# Mutating a nanobody against a Vibrionales integrase catalytic domain-containing protein

Target sequence, possibly a single domain: MLRTIGVIFVSVMLNGCQTSPVESNWLADYRATVISSQLPQELGSVTLVDAKSKANIVTLIFVKKKTLDMDSLIEQVAVSFCDNTEIRLLLESGISYRIITLGKNKIVENLNVISLTQCPH

Starting nanobody, numbered sequentially along the chain: EVQLVESGGGLVQPGGSLRLSCAASGFTFSSSWMSWVRQAPGKGLEWIGRIRSSGSTYYNPSLKSLVTISRDNSKNTLYLQMNSLRAEDTATYYCARLERSSSSNPWGPLFGKLYWGQGTTVTVSS

The two are predicted to dock like this:
């Protein structure tokens, strides 16, 4: 158990990154930074336009390109995250993903959360 | 062996300007996406912006008026120009290479990895 967390820290602690206390806050910052380095990202019927972190929450801001069943899409994303070894470890460390979907005129149309509690096991 | 070496940090007065450089080697710089990231003392990481191989830039909205990222592919060098510096801009600044991953949806477990240099320290102080 401690070694799994240590492995995540070793992967993140390359040259010039220091962690003192640790765990979910710094990991959220790192994930938001990785995602932001690829923005904007076209992902089918949505475009990811912003990624931010605060404490243990990574906030992702999408813009819809067309009418879309976001709840169904988020359900698929949650399965994908829970089945990915690296993301699963982040969820287990207390990271959650807050997903804001903007429609026309930049109005929030959906808010979804993916955390460990959404994983089937 | 991938190497990223930042330089140009130092002490600068509030309101001043500074240009940081990042020398890259060990990979094809001209086809790579690059980012600048900073960490203030006692704080978490803050993404500054990225530049694609094409030269197209995208910035953290809170910093966008203060920074400019550029690249010189003939010199394998990434640049960060910073203007109107404030005490809160005191940080270690890192250049980073994005290793993109290709994956299918749903949202390809939120993308690739960053590889970082050792950083250069900027202190904004009277």
């Amino acid at each position: 158990m401690l070694r799994t967390i240590g492995v995540i820290f070793v992967s993140v602690m390359l040259n010039g990154c220091q962690t003192s206390p640790v765990e979910s806050n710094w990991l959220a910052d790192y994930r938001a930074t990785v995602i932001s380095s690829q923005l904007p990202q076209e992902l089918g019927s949505v475009t990811l336009v912003d990624a931010k972190s605060k404490a243990n929450i990574v906030t992702l801001i999408f813009v819809k390109k067309k009418t879309l069943d976001m709840d169904s899409l988020i359900e698929q994303v949650a399965v994908s995250f829970c089945d990915n070894t690296e993301i699963r470890l982040l969820l287990e460390s207390g990271i959650s993903y807050r997903i804001i979907t903007l429609g026309k005129n930049k109005i929030v149309e959906n808010l979804n959360v993916i955390s460990l509690t959404q994983c089937p096991h | 062996e991938v190497q990223l070496v930042e330089s140009g940090g130092g002490l600068v007065q509030p309101g001043g300007s500074l240009r940081l450089s990042c020398a890259a080697s060990g990979f094809t710089f001209s086809s790579s996406w690059m980012s600048w990231v900073r960490q203030a003392p006692g704080k978490g990481l803050e993404w500054i912006g990225r530049i694609r191989s094409s030269g197209s830039t995208y910035y953290n909205p809170s910093l966008k008026s203060l920074v400019t990222i550029s690249r010189d592919n003939s010199k394998n060098t990434l640049y960060l120009q910073m203007n109107s510096l404030r005490a809160e801009d005191t940080a270690t600044y890192y250049c980073a290479r994005l290793e993109r991953s290709s994956s299918s949806n749903p949202w390809g477990p939120l993308f690739g990895k960053l590889y970082w240099g050792q950083g250069t320290t900027v202190t904004v102080s009277s």

All structures and binding outcomes here are computed predictions, not measurements.

## Position 112 in CDR3, with CDR1 and CDR2

What happens when the nanobody receives p.Ser35Pro and p.Gly112Phe together? Predicted affinity falls sharply. Originally, binder Ser35 hydrogen-bonds to target Ser37, while Gly112 grazes target Arg31, Val34 and Gln38. The mutant cannot be placed reliably on the target. Proline removes a hydroxyl and phenylalanine adds bulk, so either could be responsible.

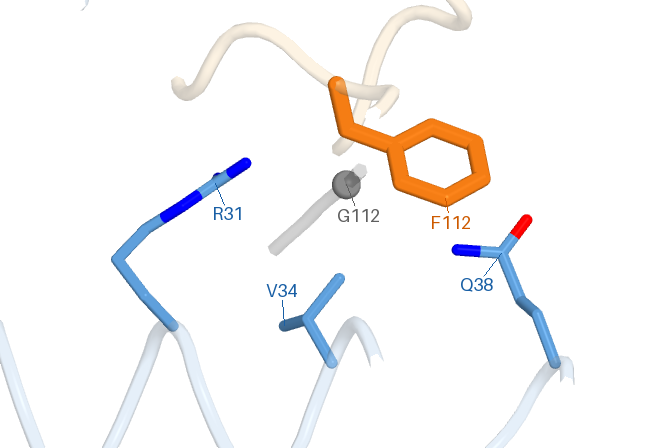
The p.Gly112Phe site, with the old residue gray, the new one orange, and target Arg31, Val34 and Gln38 blue. In every panel, a dashed line is a polar contact in that particular model; only those that persist from model to model count as bonds in the text.

How does p.Gly112Ala fare alone? It ranks far lower than the starting design, with no dependable binding mode. Alanine adds only a methyl group, suggesting that space is tight or that the loop needs glycine's backbone freedom.

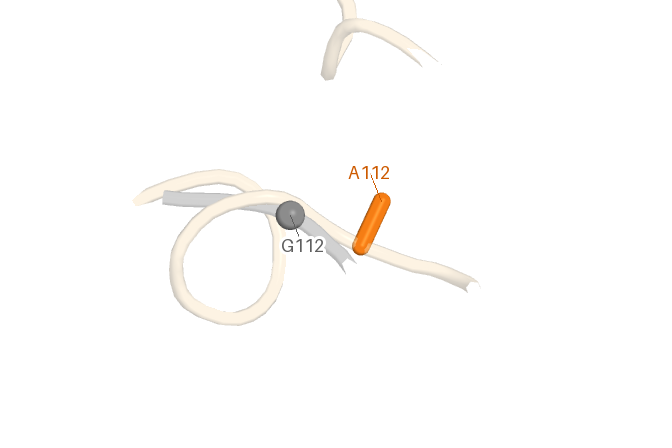
The p.Gly112Ala variant laid onto the earlier design's pose.

What about p.Tyr58Ala with p.Gly112Lys? The pair is predicted to be severely damaging. Binder Tyr58 had rested against target Leu39 and Pro40 and hydrogen-bonded to the backbone of Val49. Alanine lacks that ring and hydroxyl, but no trustworthy complex emerges, and the lysine alone might explain the loss.

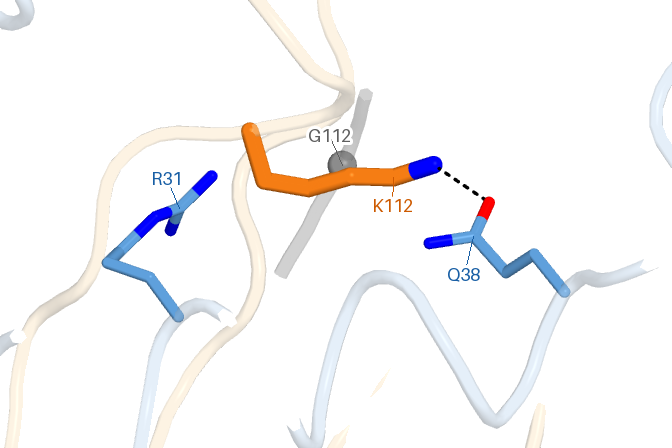
The p.Gly112Lys site with target Arg31 and Gln38.

Where does p.Tyr58Val with p.Gly112Thr land? Predicted binding is weaker, and the binding geometry is again uncertain. Both new side chains branch close to the backbone, and their effects cannot be separated. The starting design remains the incumbent, the best design so far.

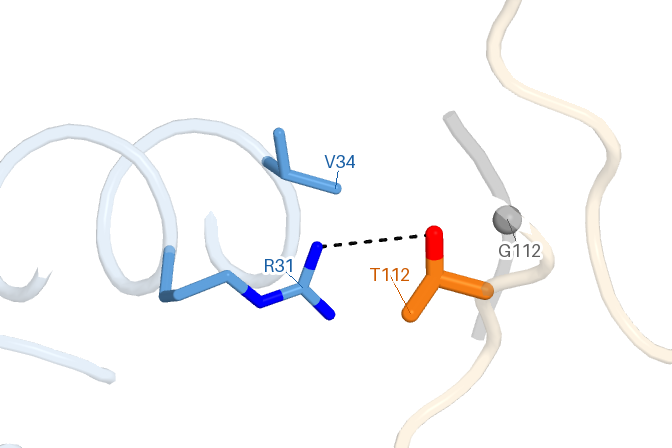
The p.Gly112Thr site with target Arg31 and Val34.

## Around the CDR2 and CDR3 loops

What follows from p.Ser54Asp and p.Glu99Gln? Predicted affinity rises, and both mutations are carried forward. Neither position holds a steady target contact before or after, and binder Phe111 loses its contact with target Ile35. The contacts do not explain the gain, and neither mutation can be credited alone.

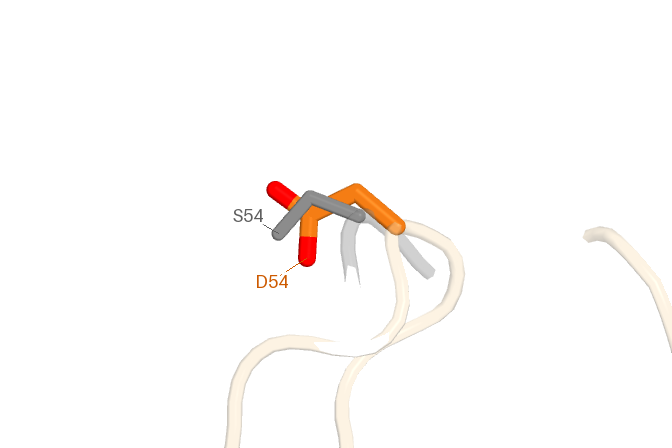
The p.Ser54Asp site, with no target residue near enough to draw.

How does p.Gly112Ala behave in this new incumbent? It brings a large predicted loss. Binder Gly112 now makes a backbone hydrogen bond to target Arg31, whereas the alanine variant finds no convincing placement. Glycine may be what allows such a close approach.

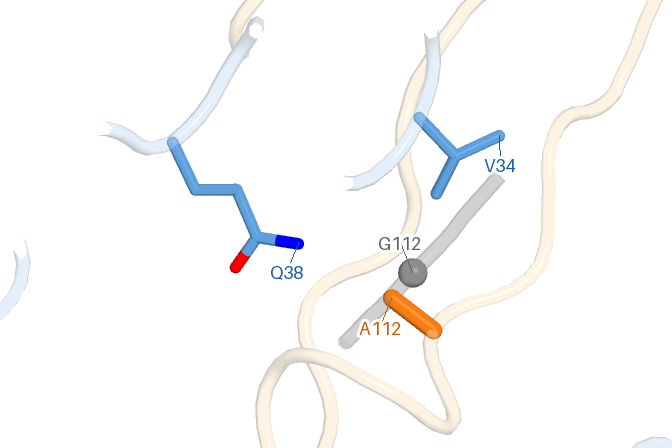
The p.Gly112Ala site with target Val34 and Gln38.

Does p.Asn105Ser make a difference? It is predicted to be advantageous and joins the incumbent. The asparagine only brushed target Leu43, and serine has no lasting contact. Binder Phe111 regains its contact with target Ile35, so the shorter side chain may help indirectly by letting the loop settle.

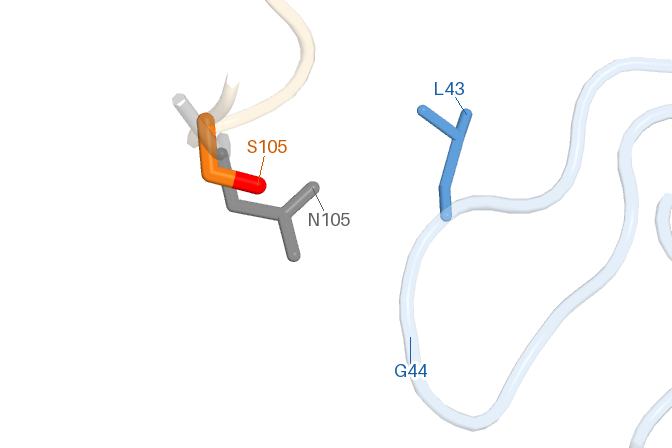
The p.Asn105Ser site with target Leu43 and Gly44.

What does p.Tyr115Pro do? The mutant ranks lower and is set aside. Neither residue engages the target steadily here. Elsewhere, binder Phe111 gains a backbone hydrogen bond to target Arg31, and binder Leu114 replaces Leu98 against target Ser37. These exchanges give no clear explanation, though proline's restricted backbone could strain the base of CDR3.

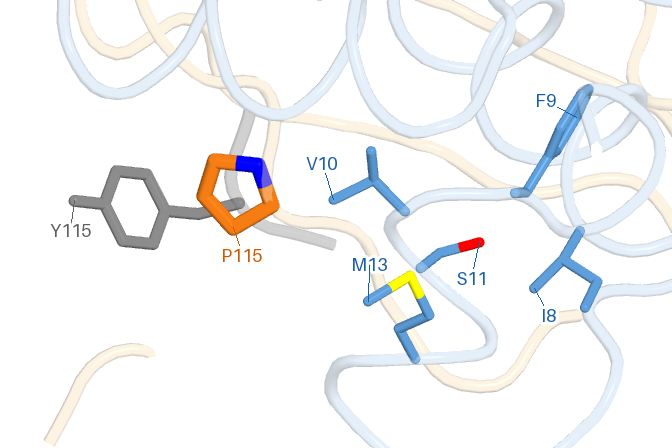
The p.Tyr115Pro site with target Ile8, Phe9, Val10, Ser11 and Met13.

## CDR3 and the target's hydrophobic surface

How does the complex respond to p.Pro109Phe? Predicted binding is stronger, giving a new incumbent. Proline lay against target Asn84 and Ile87. The pose now shifts, and phenylalanine meets target Ile35, Gln41, Leu43 and Leu48, with a backbone hydrogen bond to Gln38. An aromatic ring plausibly suits this largely nonpolar patch, previously occupied by binder Phe111.

In the same step, binder Trp107 gains contact with target Phe81, and binder Leu110 with target Ile87, while binder Pro106 leaves target Gln76, Val77 and Ser80. One mutation can thus rearrange the contacts of much of a loop.

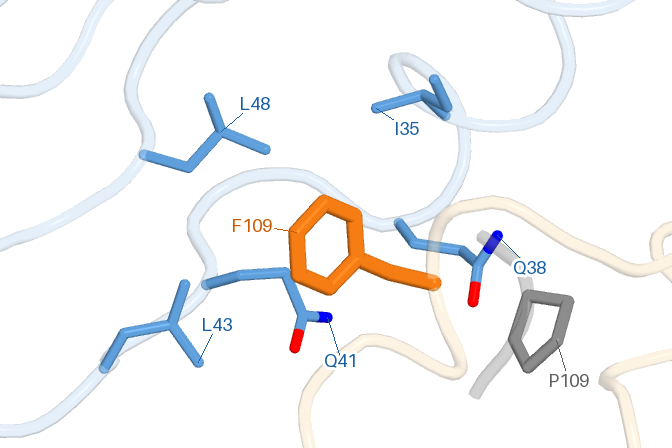
The p.Pro109Phe site, with the old binder laid onto the new pose, beside target Ile35, Gln38, Gln41, Leu43 and Leu48.

With the loop rearranged, what comes of p.Gly112Ala? Predicted affinity falls, so glycine stays. Alanine keeps the backbone hydrogen bond to target Arg31, but binder Trp107 loses target Phe81. Binder Phe111 gives up its hydrogen bond to target Gln38 and trades contact with Glu86 for Asn84. The methyl group seems to fit only at its neighbours' expense.

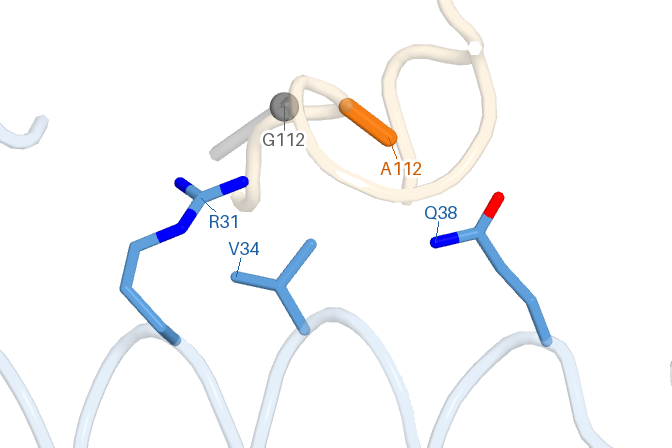
The p.Gly112Ala site with target Arg31, Val34 and Gln38.

And if p.Phe109Leu accompanies p.Gly112Tyr? The predicted loss is large, and no reliable complex is modelled. Leucine offers less surface to the patch around target Ile35, while tyrosine puts a ring where glycine approached target Arg31. Earlier steps cast suspicion on position 112, but this one does not isolate it.

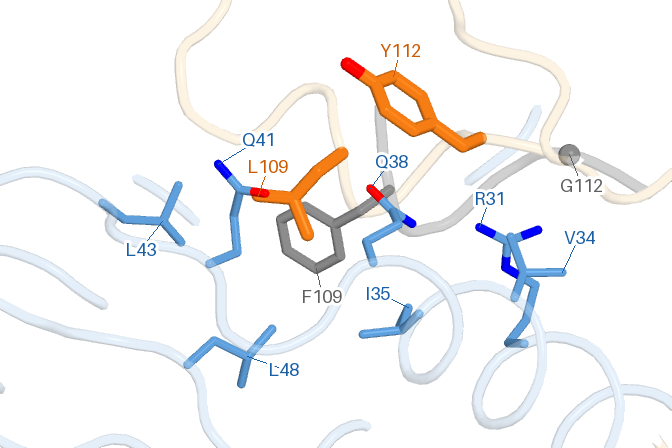
The p.Phe109Leu and p.Gly112Tyr sites with target Arg31, Val34, Ile35, Gln38, Gln41, Leu43 and Leu48.

## Near target Glu86 and Leu39

Does p.Ser103Gly matter? It is predicted to be tolerated, ranking about level, and the incumbent keeps serine. A faint contact with target Glu86 disappears, as do binder Trp107's contacts with target Leu43 and Phe62. Lost contacts need not mean a lower rank.

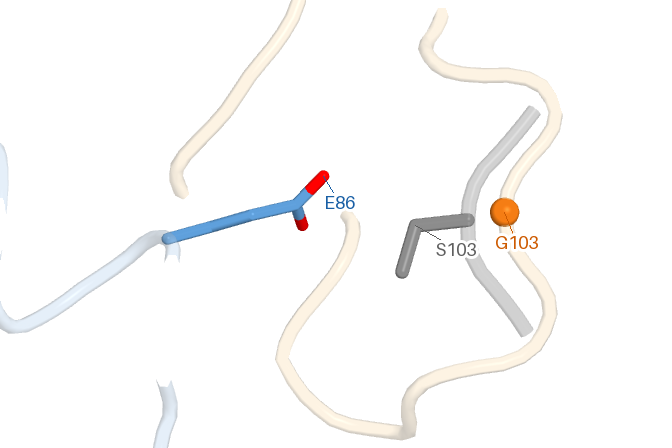
The p.Ser103Gly site with target Glu86.

What does the added hydroxyl of p.Phe111Tyr bring? Predicted affinity is essentially unchanged, and the mutation is not kept. Phenylalanine lay against target Glu86, Ile87 and Leu90, with a backbone hydrogen bond to Gln38. Tyrosine touches target Asn84 and Ile87 and hydrogen-bonds to Asn84, apparently an even trade.

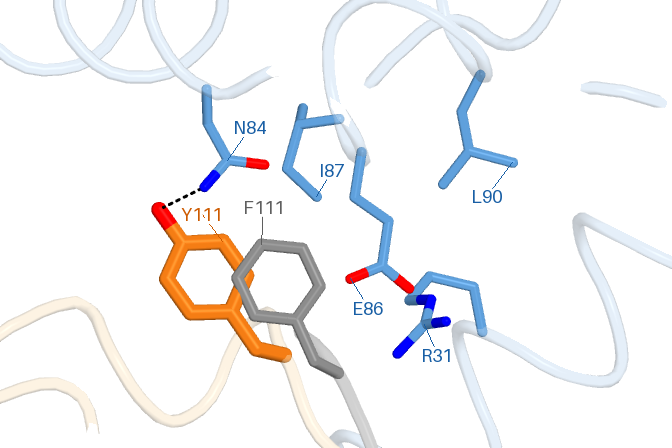
The p.Phe111Tyr site with target Arg31, Asn84, Glu86, Ile87 and Leu90.

Over in CDR2, how does p.Arg52Met fare? It is predicted to be damaging, so arginine stays. Arginine only skimmed target Gln38, Leu39 and Pro40, and methionine holds no steady contact. Yet the pose shifts: binder Ser35 loses its hydrogen bond to target Ser37, and binder Trp47 and Tyr58 lose target Thr33 and Leu39, respectively. Binder Leu45 and Arg50 find new contacts that apparently do not compensate. Arg52 may help orient this face of the nanobody.

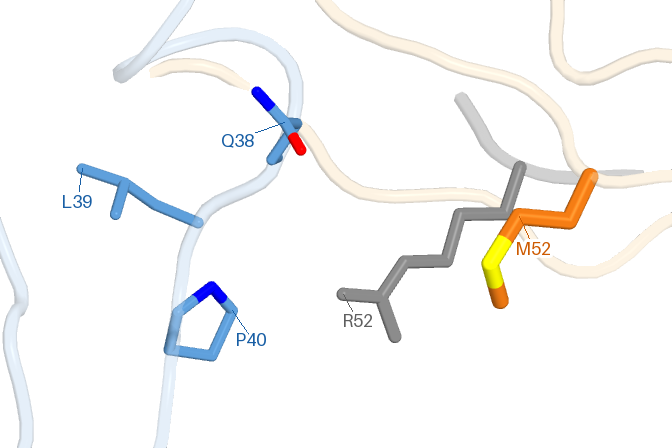
The p.Arg52Met site with target Gln38, Leu39 and Pro40.

What happens when p.Phe111Ala removes an aromatic ring? The result is a predicted gain, and the mutation is kept. Alanine retains only the contact with target Glu86, but binder Ser101 and Ser103 now hydrogen-bond to target Glu86 and Asn84, respectively. Removing the ring, which tyrosine preserved, may let these polar groups meet.

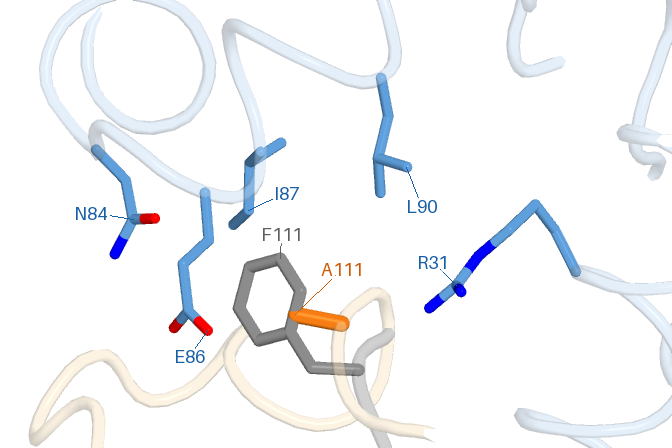
The p.Phe111Ala site with target Arg31, Asn84, Glu86, Ile87 and Leu90.

## The whole interface

The best design carries p.Ser54Asp, p.Glu99Gln, p.Asn105Ser, p.Pro109Phe and p.Phe111Ala. It ranks far higher than the start, and its interface is confidently predicted.

Its sequence: EVQLVESGGGLVQPGGSLRLSCAASGFTFSSSWMSWVRQAPGKGLEWIGRIRSDGSTYYNPSLKSLVTISRDNSKNTLYLQMNSLRAEDTATYYCARLQRSSSSSPWGFLAGKLYWGQGTTVTVSS

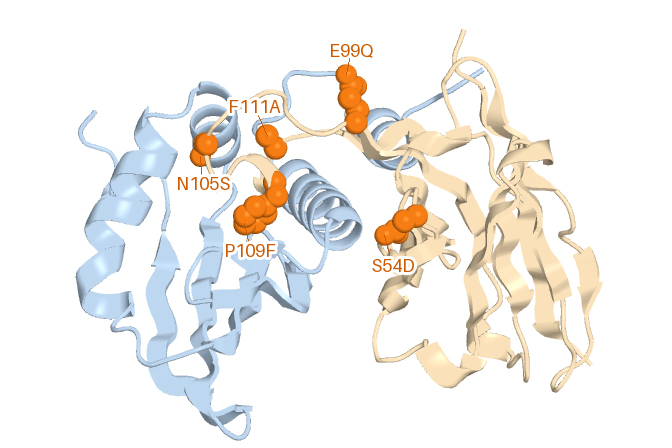
The final complex, with the target pale blue, the binder pale orange and the changed side chains as orange spheres.

The predictions favor large hydrophobic side chains at three CDR3 positions. Binder Trp107 covers target Leu43, Phe62, Val77 and Phe81; Phe109 meets target Ile35, Gln41 and Leu48; and Leu110 reaches target Ile35, Leu60, Phe81, Ile87 and Tyr97. Around them, small residues are preferred: serine at 105, alanine at 111 and especially glycine at 112, with serines at 101 and 103 supplying hydrogen bonds.

In the modelled complex, binder Val37, Leu45, Trp47, Leu114 and Trp116 provide nonpolar cover for the target helix spanning Trp26 to Gln38. Binder Ser35, Arg50 and Tyr58 add hydrogen bonds, though none of these residues is tested alone. The predictions argue against proline at 115, methionine in place of Arg52 and, most consistently, replacing Gly112.